Interviewer: The target is a VRR-NUC domain-containing protein from Rothia: MSASEIRLHNINQWTEKQFQDNVIDLAKQLGYDLIYHTHDSRRSQPGFPDLVLINSRTGRTLWRELKSAKGRIRKEQQMWIDGLKAAGHDAEVWRPEDWFSERIRNELLGKVVA

The starting antibody Fv, with heavy (HC) and light (LC) chains each numbered sequentially, is: VH: QVQLQQSGPELVKPGASVKMSCKASGYNIKYDALGWVKQRTGQGLEWIGEIFPILDGTYYNEKFKDKATLTADKSSNTAYMQLSSLTSEDSAVYFCARLLFLSSGDYGYWGQGTTVTVSS VL: DIELTQSPASLSASVGETVTITCRASGNINNYLAWYQQKQGKSPQLLVYKASNLADGVPSRFSGSGSGTQYSLKINSLQPEDFGSYYCQHDGYDSKLTFGGGTKLEIK

Folding the sequences together gives this model.
């Protein structure tokens, strides 16, 4: 229907892998020089966040669980996010709709999101 | 500090093609949509189409899909529009424009325009 | 296909007056409508998006309203810098989606 609805629809079709690749690429472009992503969770604690993003120049560290548009957050994943927040870390869940709304770009830039 | 700098005026003959550029600064064209708009002298605005590189998407007004070709060069942060089979009706100013927000759907940043004159 | 009809095509007004420009869609566009200002020889500038949201830096004397097929741009207390052309646009990808025909606002 509208161009905006079509853009959102197409962004929401990203697989989790496509979404992760796009997030990592954007983070690099915005100055994030240290990026860790978990690839094989069989050897890590259940629910450990997918992505740790560090901009060493600014001192910003983000912990992010990435989900496709329809992906479920598992209990263990939520426990890690909540525990990281309680410990004072910047920990959140991102979905492709957060790309569309520019929440992801704003959080990478350290801007307050409405 | 989003800026869009368009290439200079073009004087071309009927039947030829022309390719114009729109160089972005202050943002990376890969991550946002860039539209193109036509304005004939003394006339209103016509939407030509839009390119959204991260989606590998190009979207055209049906009127222009056999006239205009939109491309982007991510390495130079530059978008291009090629117009083919030029006629006098293609004489116009052509603007590139970037969305204000990806979610707004509307053009908040505009280039200065490229004038194309098709002379017989 | 959606057509946009702007009225009036031209309008003369004095500094300090309030004017209203209208844009009628041939079908329901669900507030996917923008307003642009274009001064002679310049690029368009966005004033209003999604029918009623004022773009950053646009003076509060501008306001957009409407729903369905009927939309308006209102300019309270005209200033000298407000004279120029105004366009509505529906946000869509179809082959008939265009800007409205424009309204030229001239100083009286």
């Amino acid at each position: 229907m509208s161009a905006s609805e079509i853009r959102l629809h197409n962004i929401n079709q990203w697989t989790e892998k496509q979404f992760q690749d796009n997030v990592i690429d954007l983070a690099k472009q915005l100055g994030y020089d240290l990026i860790y992503h978990t690839h094989d969770s069989r050897r890590s604690q259940p629910g450990f966040p997918d992505l740790v993003l560090i901009n060493s120049r600014t001192g910003r560290t983000l912990w992010r669980e990435l989900k496709s548009a329809k992906g479920r957050i598992r209990k263990e994943q939520q426990m890690w996010i909540d525990g990281l927040k309680a410990a004072g870390h910047d920990a959140e869940v991102w979905r492709p709709e957060d790309w569309f709304s520019e929440r992801i770009r704003n959080e990478l830039l350290g801007k307050v999101v409405a | 500090q989003v800026q869009l700098q368009q290439s200079g005026p073009e004087l071309v003959k009927p039947g030829a093609s022309v390719k114009m550029s729109c160089k972005a600064s202050g943002y990376n064209i890969k991550y946002d949509a860039l539209g193109w708009v036509k304005q004939r002298t003394g006339q209103g605005l016509e939407w030509i189409g839009e390119i959204f590189p991260i989606l590998d998407g190009t979207y055209y007004n049906e009127k222009f899909k056999d006239k205009a070709t939109l491309t982007a060069d991510k390495s130079s942060n530059t978008a291009y529009m090629q117009l083919s089979s030029l006629t006098s009706e293609d004489s116009a100013v052509y603007f590139c424009a970037r969305l204000l927000f990806l979610s707004s759907g509307d053009y908040g940043y505009w280039g200065q325009g490229t004038t194309v004159t098709v002379s017989s | 296909d959606i057509e946009l009809t702007q009225s009036p095509a031209s309008l003369s007004a004095s500094v300090g007056e309030t004017v209203t420009i209208t844009c009628r869609a041939s079908g329901n566009i669900n507030n996917y409508l923008a307003w642009y200002q274009q001064k002679q020889g310049k690029s368009p500038q966005l004033l209003v998006y999604k029918a009623s949201n004022l773009a950053d830096g646009v003076p509060s004397r501008f306001s957009g309203s409407g729903s369905g097929t009927q939309y308006s741009l209102k300019i309270n207390s005209l200033q000298p810098e407000d004279f120029g052309s105004y366009y509505c646009q529906h946000d869509g990808y179809d082959s008939k989606l265009t800007f409205g025909g424009g309204t030229k606002l001239e100083i009286k």

Designer: Nothing here is measured; every structure and every effect on binding is a model's prediction.

Interviewer: What does LC D94N do in CDR-L3, where the aspartate has no steady contact with the target?

Designer: It is predicted to be neutral, so the starting design remains the baseline. The asparagine only grazes target M1, S2 and A3, and HC Y59 gains packing against target I6. The charge seems to matter little in this setting.

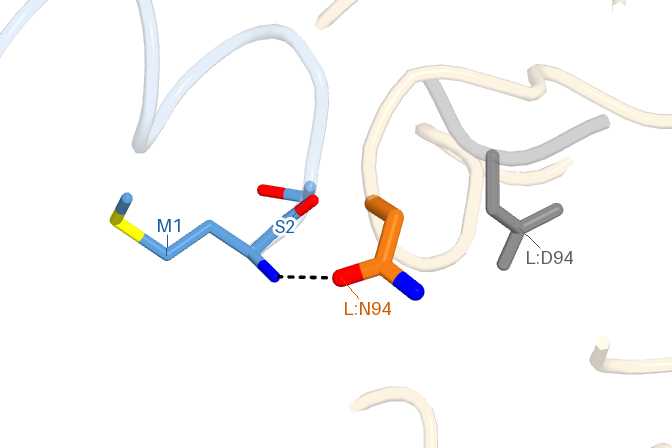
LC D94N near target M1 and S2, with the old binder overlaid on the new pose, the old side chain gray, the new one orange and target residues blue. Here and below, any dashes link polar atoms that lie close in one sampled model; the description keeps to bonds found in a majority of the models.

Interviewer: What about combining HC K30A, E50S and F101M, one in each heavy-chain CDR?

Designer: HC K30 and E50 form salt bridges with target D25 and R7 respectively, while HC F101 brushes target E102. Predicted affinity falls sharply, and the mutant cannot be placed reliably on the target. Losing both charge pairs is a plausible cause, but no single mutation can be blamed.

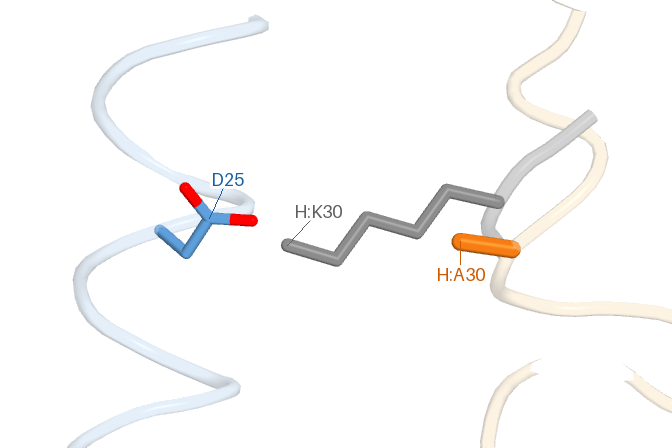
HC K30A beside target D25, with the mutant overlaid on the earlier pose.

Interviewer: In CDR-H3, the backbone of HC G105 hydrogen-bonds to target S4. How does G105V fare?

Designer: It is predicted to weaken binding. Valine hardly reaches S4, and LC D91 also loses its hydrogen bond to that serine. The loop may need glycine's small size or flexibility to sit this close.

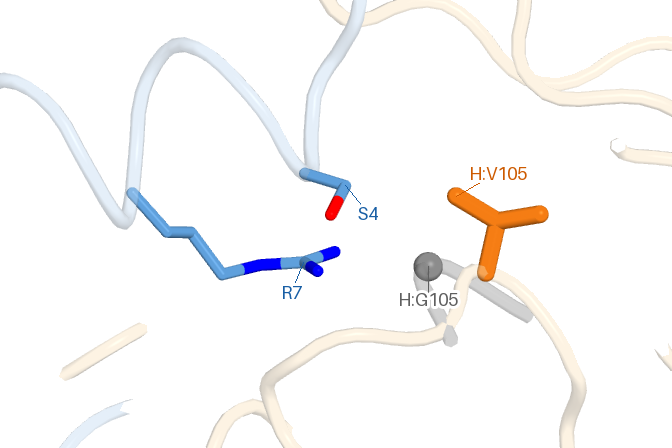
HC G105V with target S4 and R7.

Interviewer: And HC K30L and A33S in CDR-H1, together with LC D91G in CDR-L3?

Designer: HC K30 pairs with target D25, and HC A33 skims target R7. LC D91 rests against target A3, shares a backbone hydrogen bond with it, and bonds to target S4. This mutant is a much poorer predicted binder, with no dependable bound structure. Removing the lysine and aspartate side chains may loosen two separate anchors, though the individual effects are unresolved.

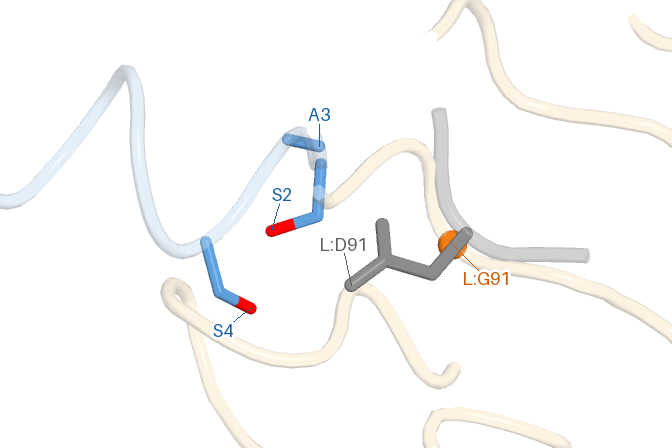
LC D91G near target S2, A3 and S4, with the mutant overlaid on the earlier pose.

Interviewer: HC G57 in CDR-H2 makes no consistent target contact. What happens with G57N?

Designer: Predicted affinity rises, and this becomes the baseline. The asparagine lightly touches target N10. Elsewhere, target R105 loses its salt bridge with HC D32 but is no longer near the like charge of HC R98. These mixed changes don't clearly explain the gain.

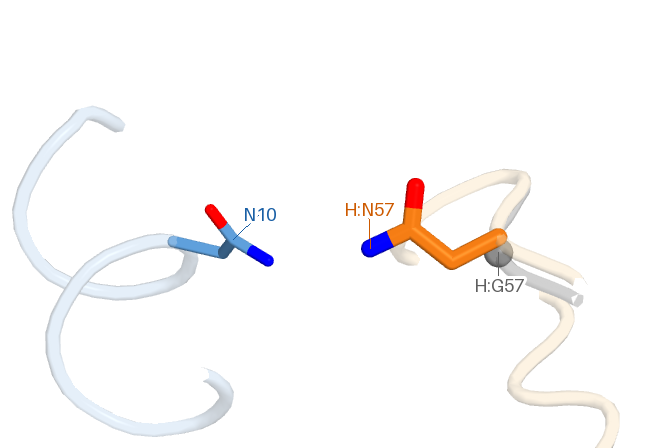
HC G57N beside target N10.

Interviewer: In this baseline, LC D94 hydrogen-bonds to the backbone of target M1. What does D94N do here?

Designer: It is predicted to be deleterious and is dropped. Asparagine merely brushes target M1 and S2. LC D91 loses its bond to target S4, and LC Y93 its packing against target A3 and I6. HC Y59 picks up I6, and target R105 is again near HC D32 and R98. The cost may come from a looser hold on the target's N-terminus in this particular background.

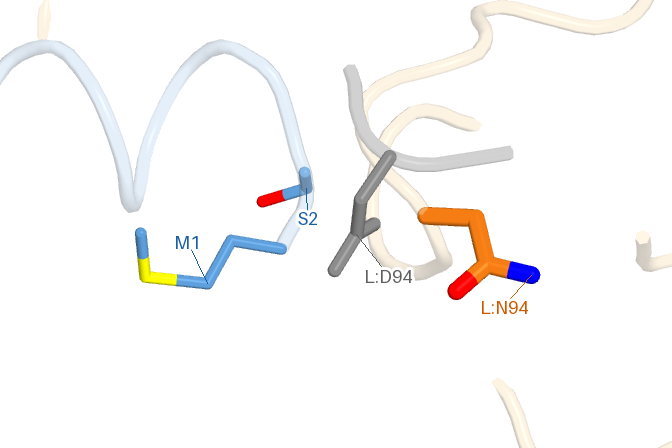
LC D94N near target M1 and S2, with the old binder overlaid on the new pose.

Interviewer: HC L102 in CDR-H3 lies against target F100, and its backbone bonds to target E102. How about L102Y?

Designer: It is predicted to weaken binding greatly. No trustworthy pose emerges, so I can only infer that tyrosine is too bulky or too polar for the space leucine occupies.

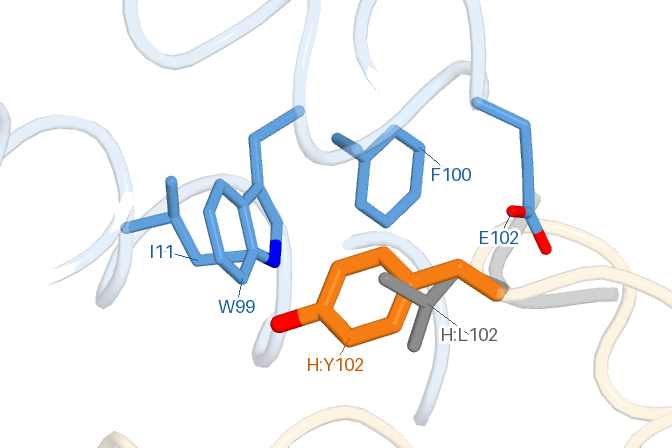
HC L102Y with target I11, W99, F100 and E102.

Interviewer: HC D32 in CDR-H1 sits near another acid, target E102. What comes of D32Y?

Designer: It is predicted to strengthen binding and joins HC G57N in the baseline. Tyrosine packs against target E102 and hydrogen-bonds to both E102 and R105. The backbones of HC L102 and S104 gain bonds to target R7, and LC D91 gains one to the backbone of target S4. The likely benefit is trading charge repulsion for a neutral ring whose hydroxyl can partner an acid or a base.

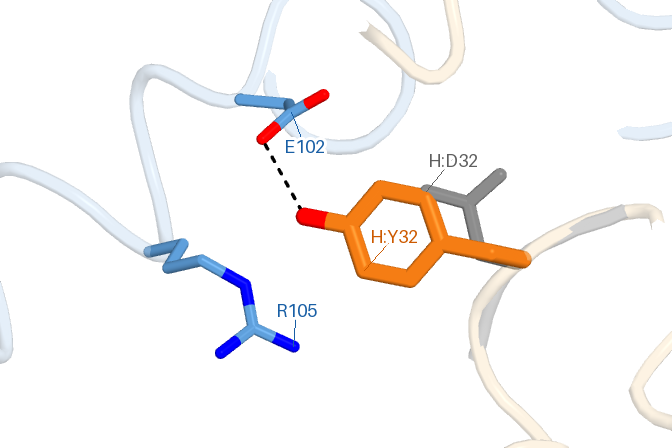
HC D32Y with target E102 and R105.

Interviewer: HC L102 now makes backbone bonds to target R7 and E102 and packs against F100 and E102. What does L102Y do in this setting?

Designer: Predicted affinity falls steeply, again without a reliable placement. The new tyrosine at HC 32 apparently does nothing to make room for one here.

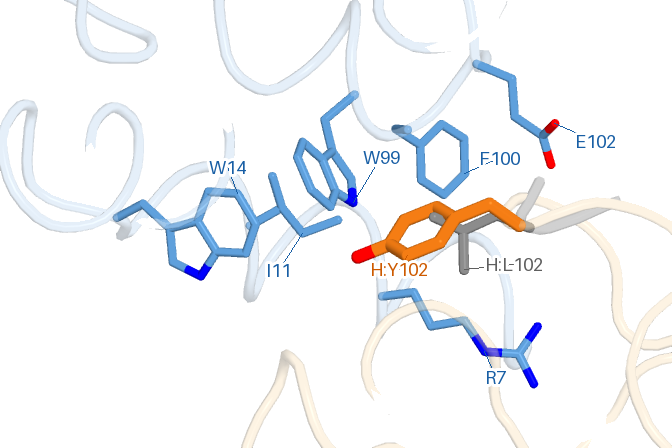
HC L102Y among target R7, I11, W14, W99, F100 and E102.

Interviewer: And LC D94N, now that the aspartate only grazes target M1 and I6?

Designer: Predicted affinity is about unchanged, and the baseline stands. Asparagine finds no steady partner. With the bond to target M1 already absent, there is probably little to lose.

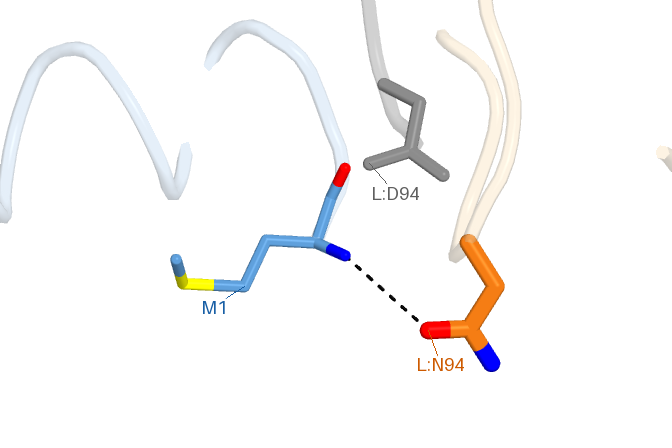
LC D94N near target M1, with the old binder overlaid on the new pose.

Interviewer: HC F101 in CDR-H3 just reaches target E102. What is the effect of F101H?

Designer: It is predicted to be neutral and isn't kept. Histidine makes the same glancing contact, which suggests that neither ring contributes much to the interface.

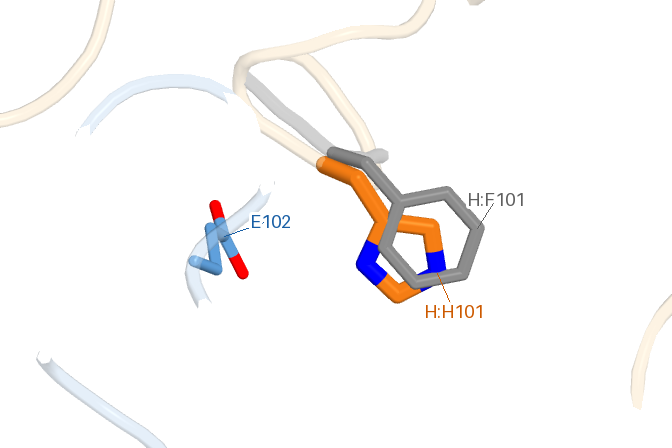
HC F101H beside target E102.

Interviewer: HC L55 in CDR-H2 nestles against target N10, I11 and W14. What about L55Y?

Designer: That mutant is a far poorer predicted binder. Tyrosine packs against and hydrogen-bonds to target W14, but gives up N10 and I11. HC N28 and Y31 lose their hold on target Q29, and HC Y32 its bond to target R105. The larger ring probably fits badly and displaces CDR-H1, which a new hydrogen bond doesn't repay.

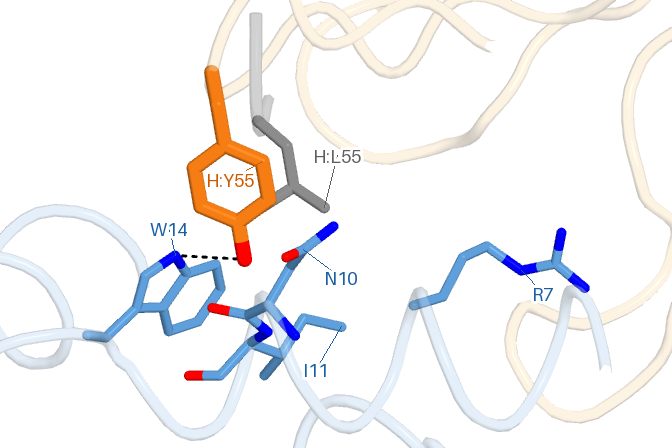
HC L55Y with target R7, N10, I11 and W14.

Interviewer: How do HC A33P, LC Y32Q and LC D94I fare together?

Designer: Beforehand, HC A33 skims target R7, LC Y32 in CDR-L1 has no steady contact, and LC D94 grazes target M1 and I6. The combination is predicted to be beneficial, and all three enter the baseline. Proline packs against target R7 and isoleucine against target I6, while glutamine stays unengaged. LC D91 also regains its backbone bond with target A3. Added nonpolar packing may help, but this mutant can't apportion the credit.

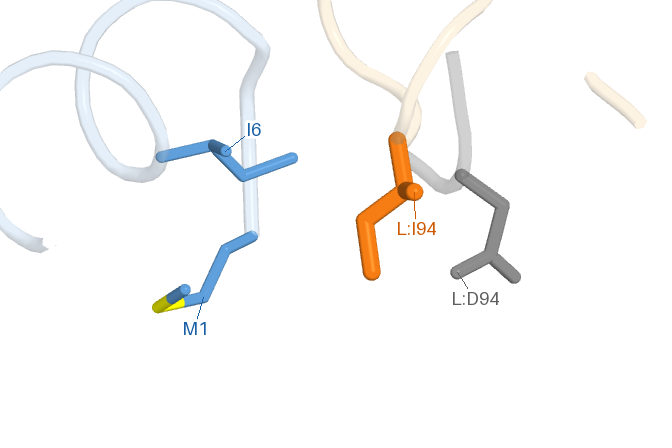
LC D94I with target M1 and I6.

Interviewer: Here HC L102 packs against target W99, F100 and E102, keeping its backbone bond to E102. What does L102Y give?

Designer: It is predicted to be strongly deleterious. This time there is a structure to read: tyrosine keeps the backbone bond and contacts target I11, W99 and F100, while HC L55 loses I11. The ring may be crowding a neighbor out of the shared hydrophobic patch.

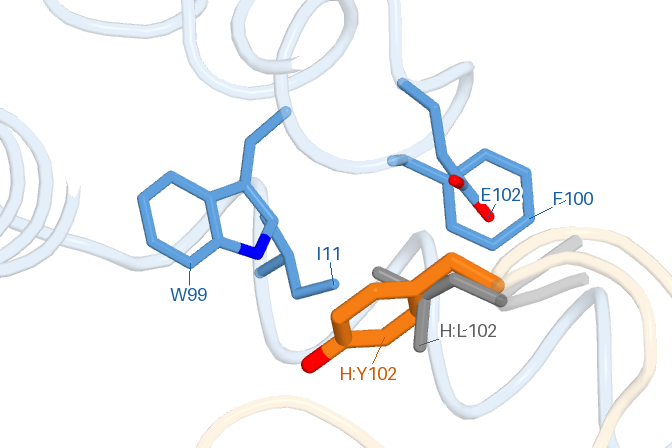
HC L102Y with target I11, W99, F100 and E102.

Interviewer: LC I94 rests on target I6. What happens with I94N?

Designer: Predicted affinity holds about level, so isoleucine stays. Asparagine loses that packing and only brushes target M1. The I6 contact therefore looks dispensable, and the triple mutant's gain may owe more to HC A33P, LC Y32Q or both.

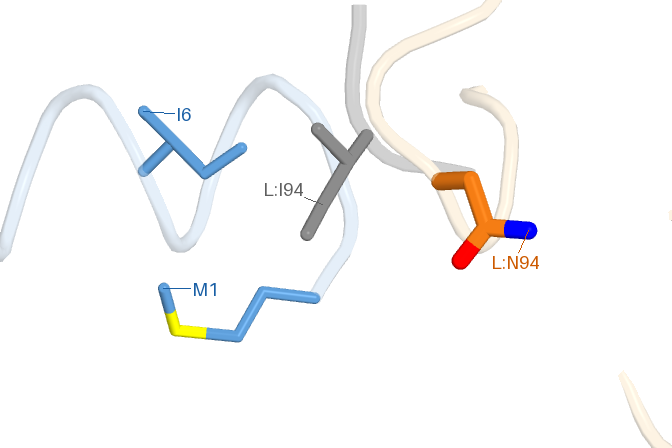
LC I94N with target M1 and I6.

Interviewer: HC I54 in CDR-H2 contacts target W14, N22 and W99. How does I54W do?

Designer: It is predicted to weaken binding severely. Tryptophan lies instead against target N10, I11 and W14, bonding to the N10 backbone. HC F52 and N57 gain contacts with target N10, and HC Y31 with target N22. However, HC N28 loses its bond to target Q29, and HC Y32 loses its packing on target E102 and its bond to R105. The bulky ring seems to shift the interface, trading useful contacts for less useful ones.

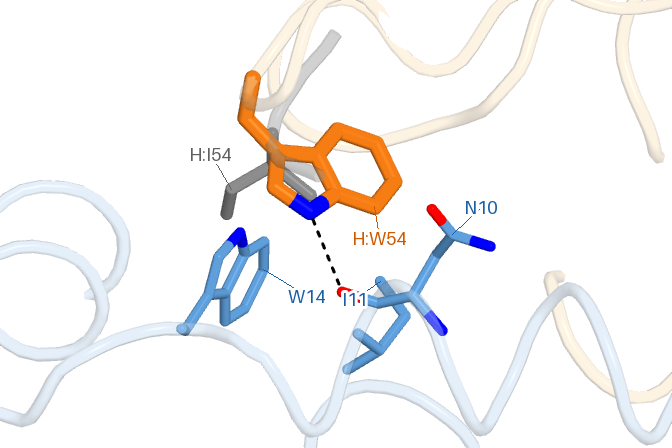
HC I54W near target N10, I11 and W14, with the old binder overlaid on the new pose.

Interviewer: HC Y31 in CDR-H1 lies against target L26, Q29 and W99. What about Y31F?

Designer: It is predicted to be neutral, and tyrosine is retained. Phenylalanine keeps those contacts and adds packing against target D25, so the ring probably matters more than the hydroxyl.

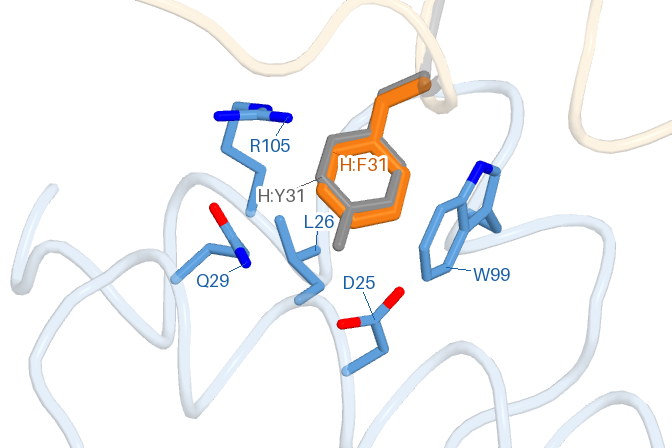
HC Y31F with target D25, L26, Q29, W99 and R105.

Interviewer: Which design comes out best overall?

Designer: The one carrying HC D32Y, A33P and G57N with LC Y32Q and D94I. It is a far better predicted binder than the start, with a confidently modelled interface. Its sequence is: VH: QVQLQQSGPELVKPGASVKMSCKASGYNIKYYPLGWVKQRTGQGLEWIGEIFPILDNTYYNEKFKDKATLTADKSSNTAYMQLSSLTSEDSAVYFCARLLFLSSGDYGYWGQGTTVTVSS VL: DIELTQSPASLSASVGETVTITCRASGNINNQLAWYQQKQGKSPQLLVYKASNLADGVPSRFSGSGSGTQYSLKINSLQPEDFGSYYCQHDGYISKLTFGGGTKLEIK

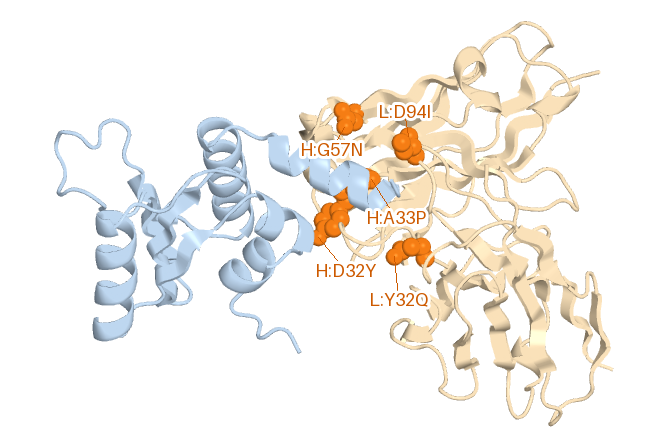
The whole final complex, with the target pale blue, the binder pale orange and side chains that differ from the start as orange spheres.

Interviewer: So what does this target want from a binder?

Designer: The predictions favor an interface led by the heavy chain. Medium-sized aliphatic side chains at HC I54, L55 and L102 cover the hydrophobic surface formed by target I11, W14, W99 and F100. An aromatic ring suits HC 31, and tyrosine is preferred to aspartate at HC 32, facing target E102 and R105. Asparagine is favored over glycine at HC 57, for unclear reasons.

Around that core, the best model pairs HC K30 with target D25 and HC E50 with target R7, which HC P33, F52 and L99 also pack against. HC N28 and Y59 hydrogen-bond to target Q29 and N10, and LC D91 holds target A3. HC 101 tolerates histidine, and LC 94 is permissive in most backgrounds.

The predictions disfavor large aromatics at HC 54, 55 and 102, even when they make new contacts, as well as valine in place of HC G105 and combinations that strip away the charged side chains of HC K30, HC E50 or LC D91.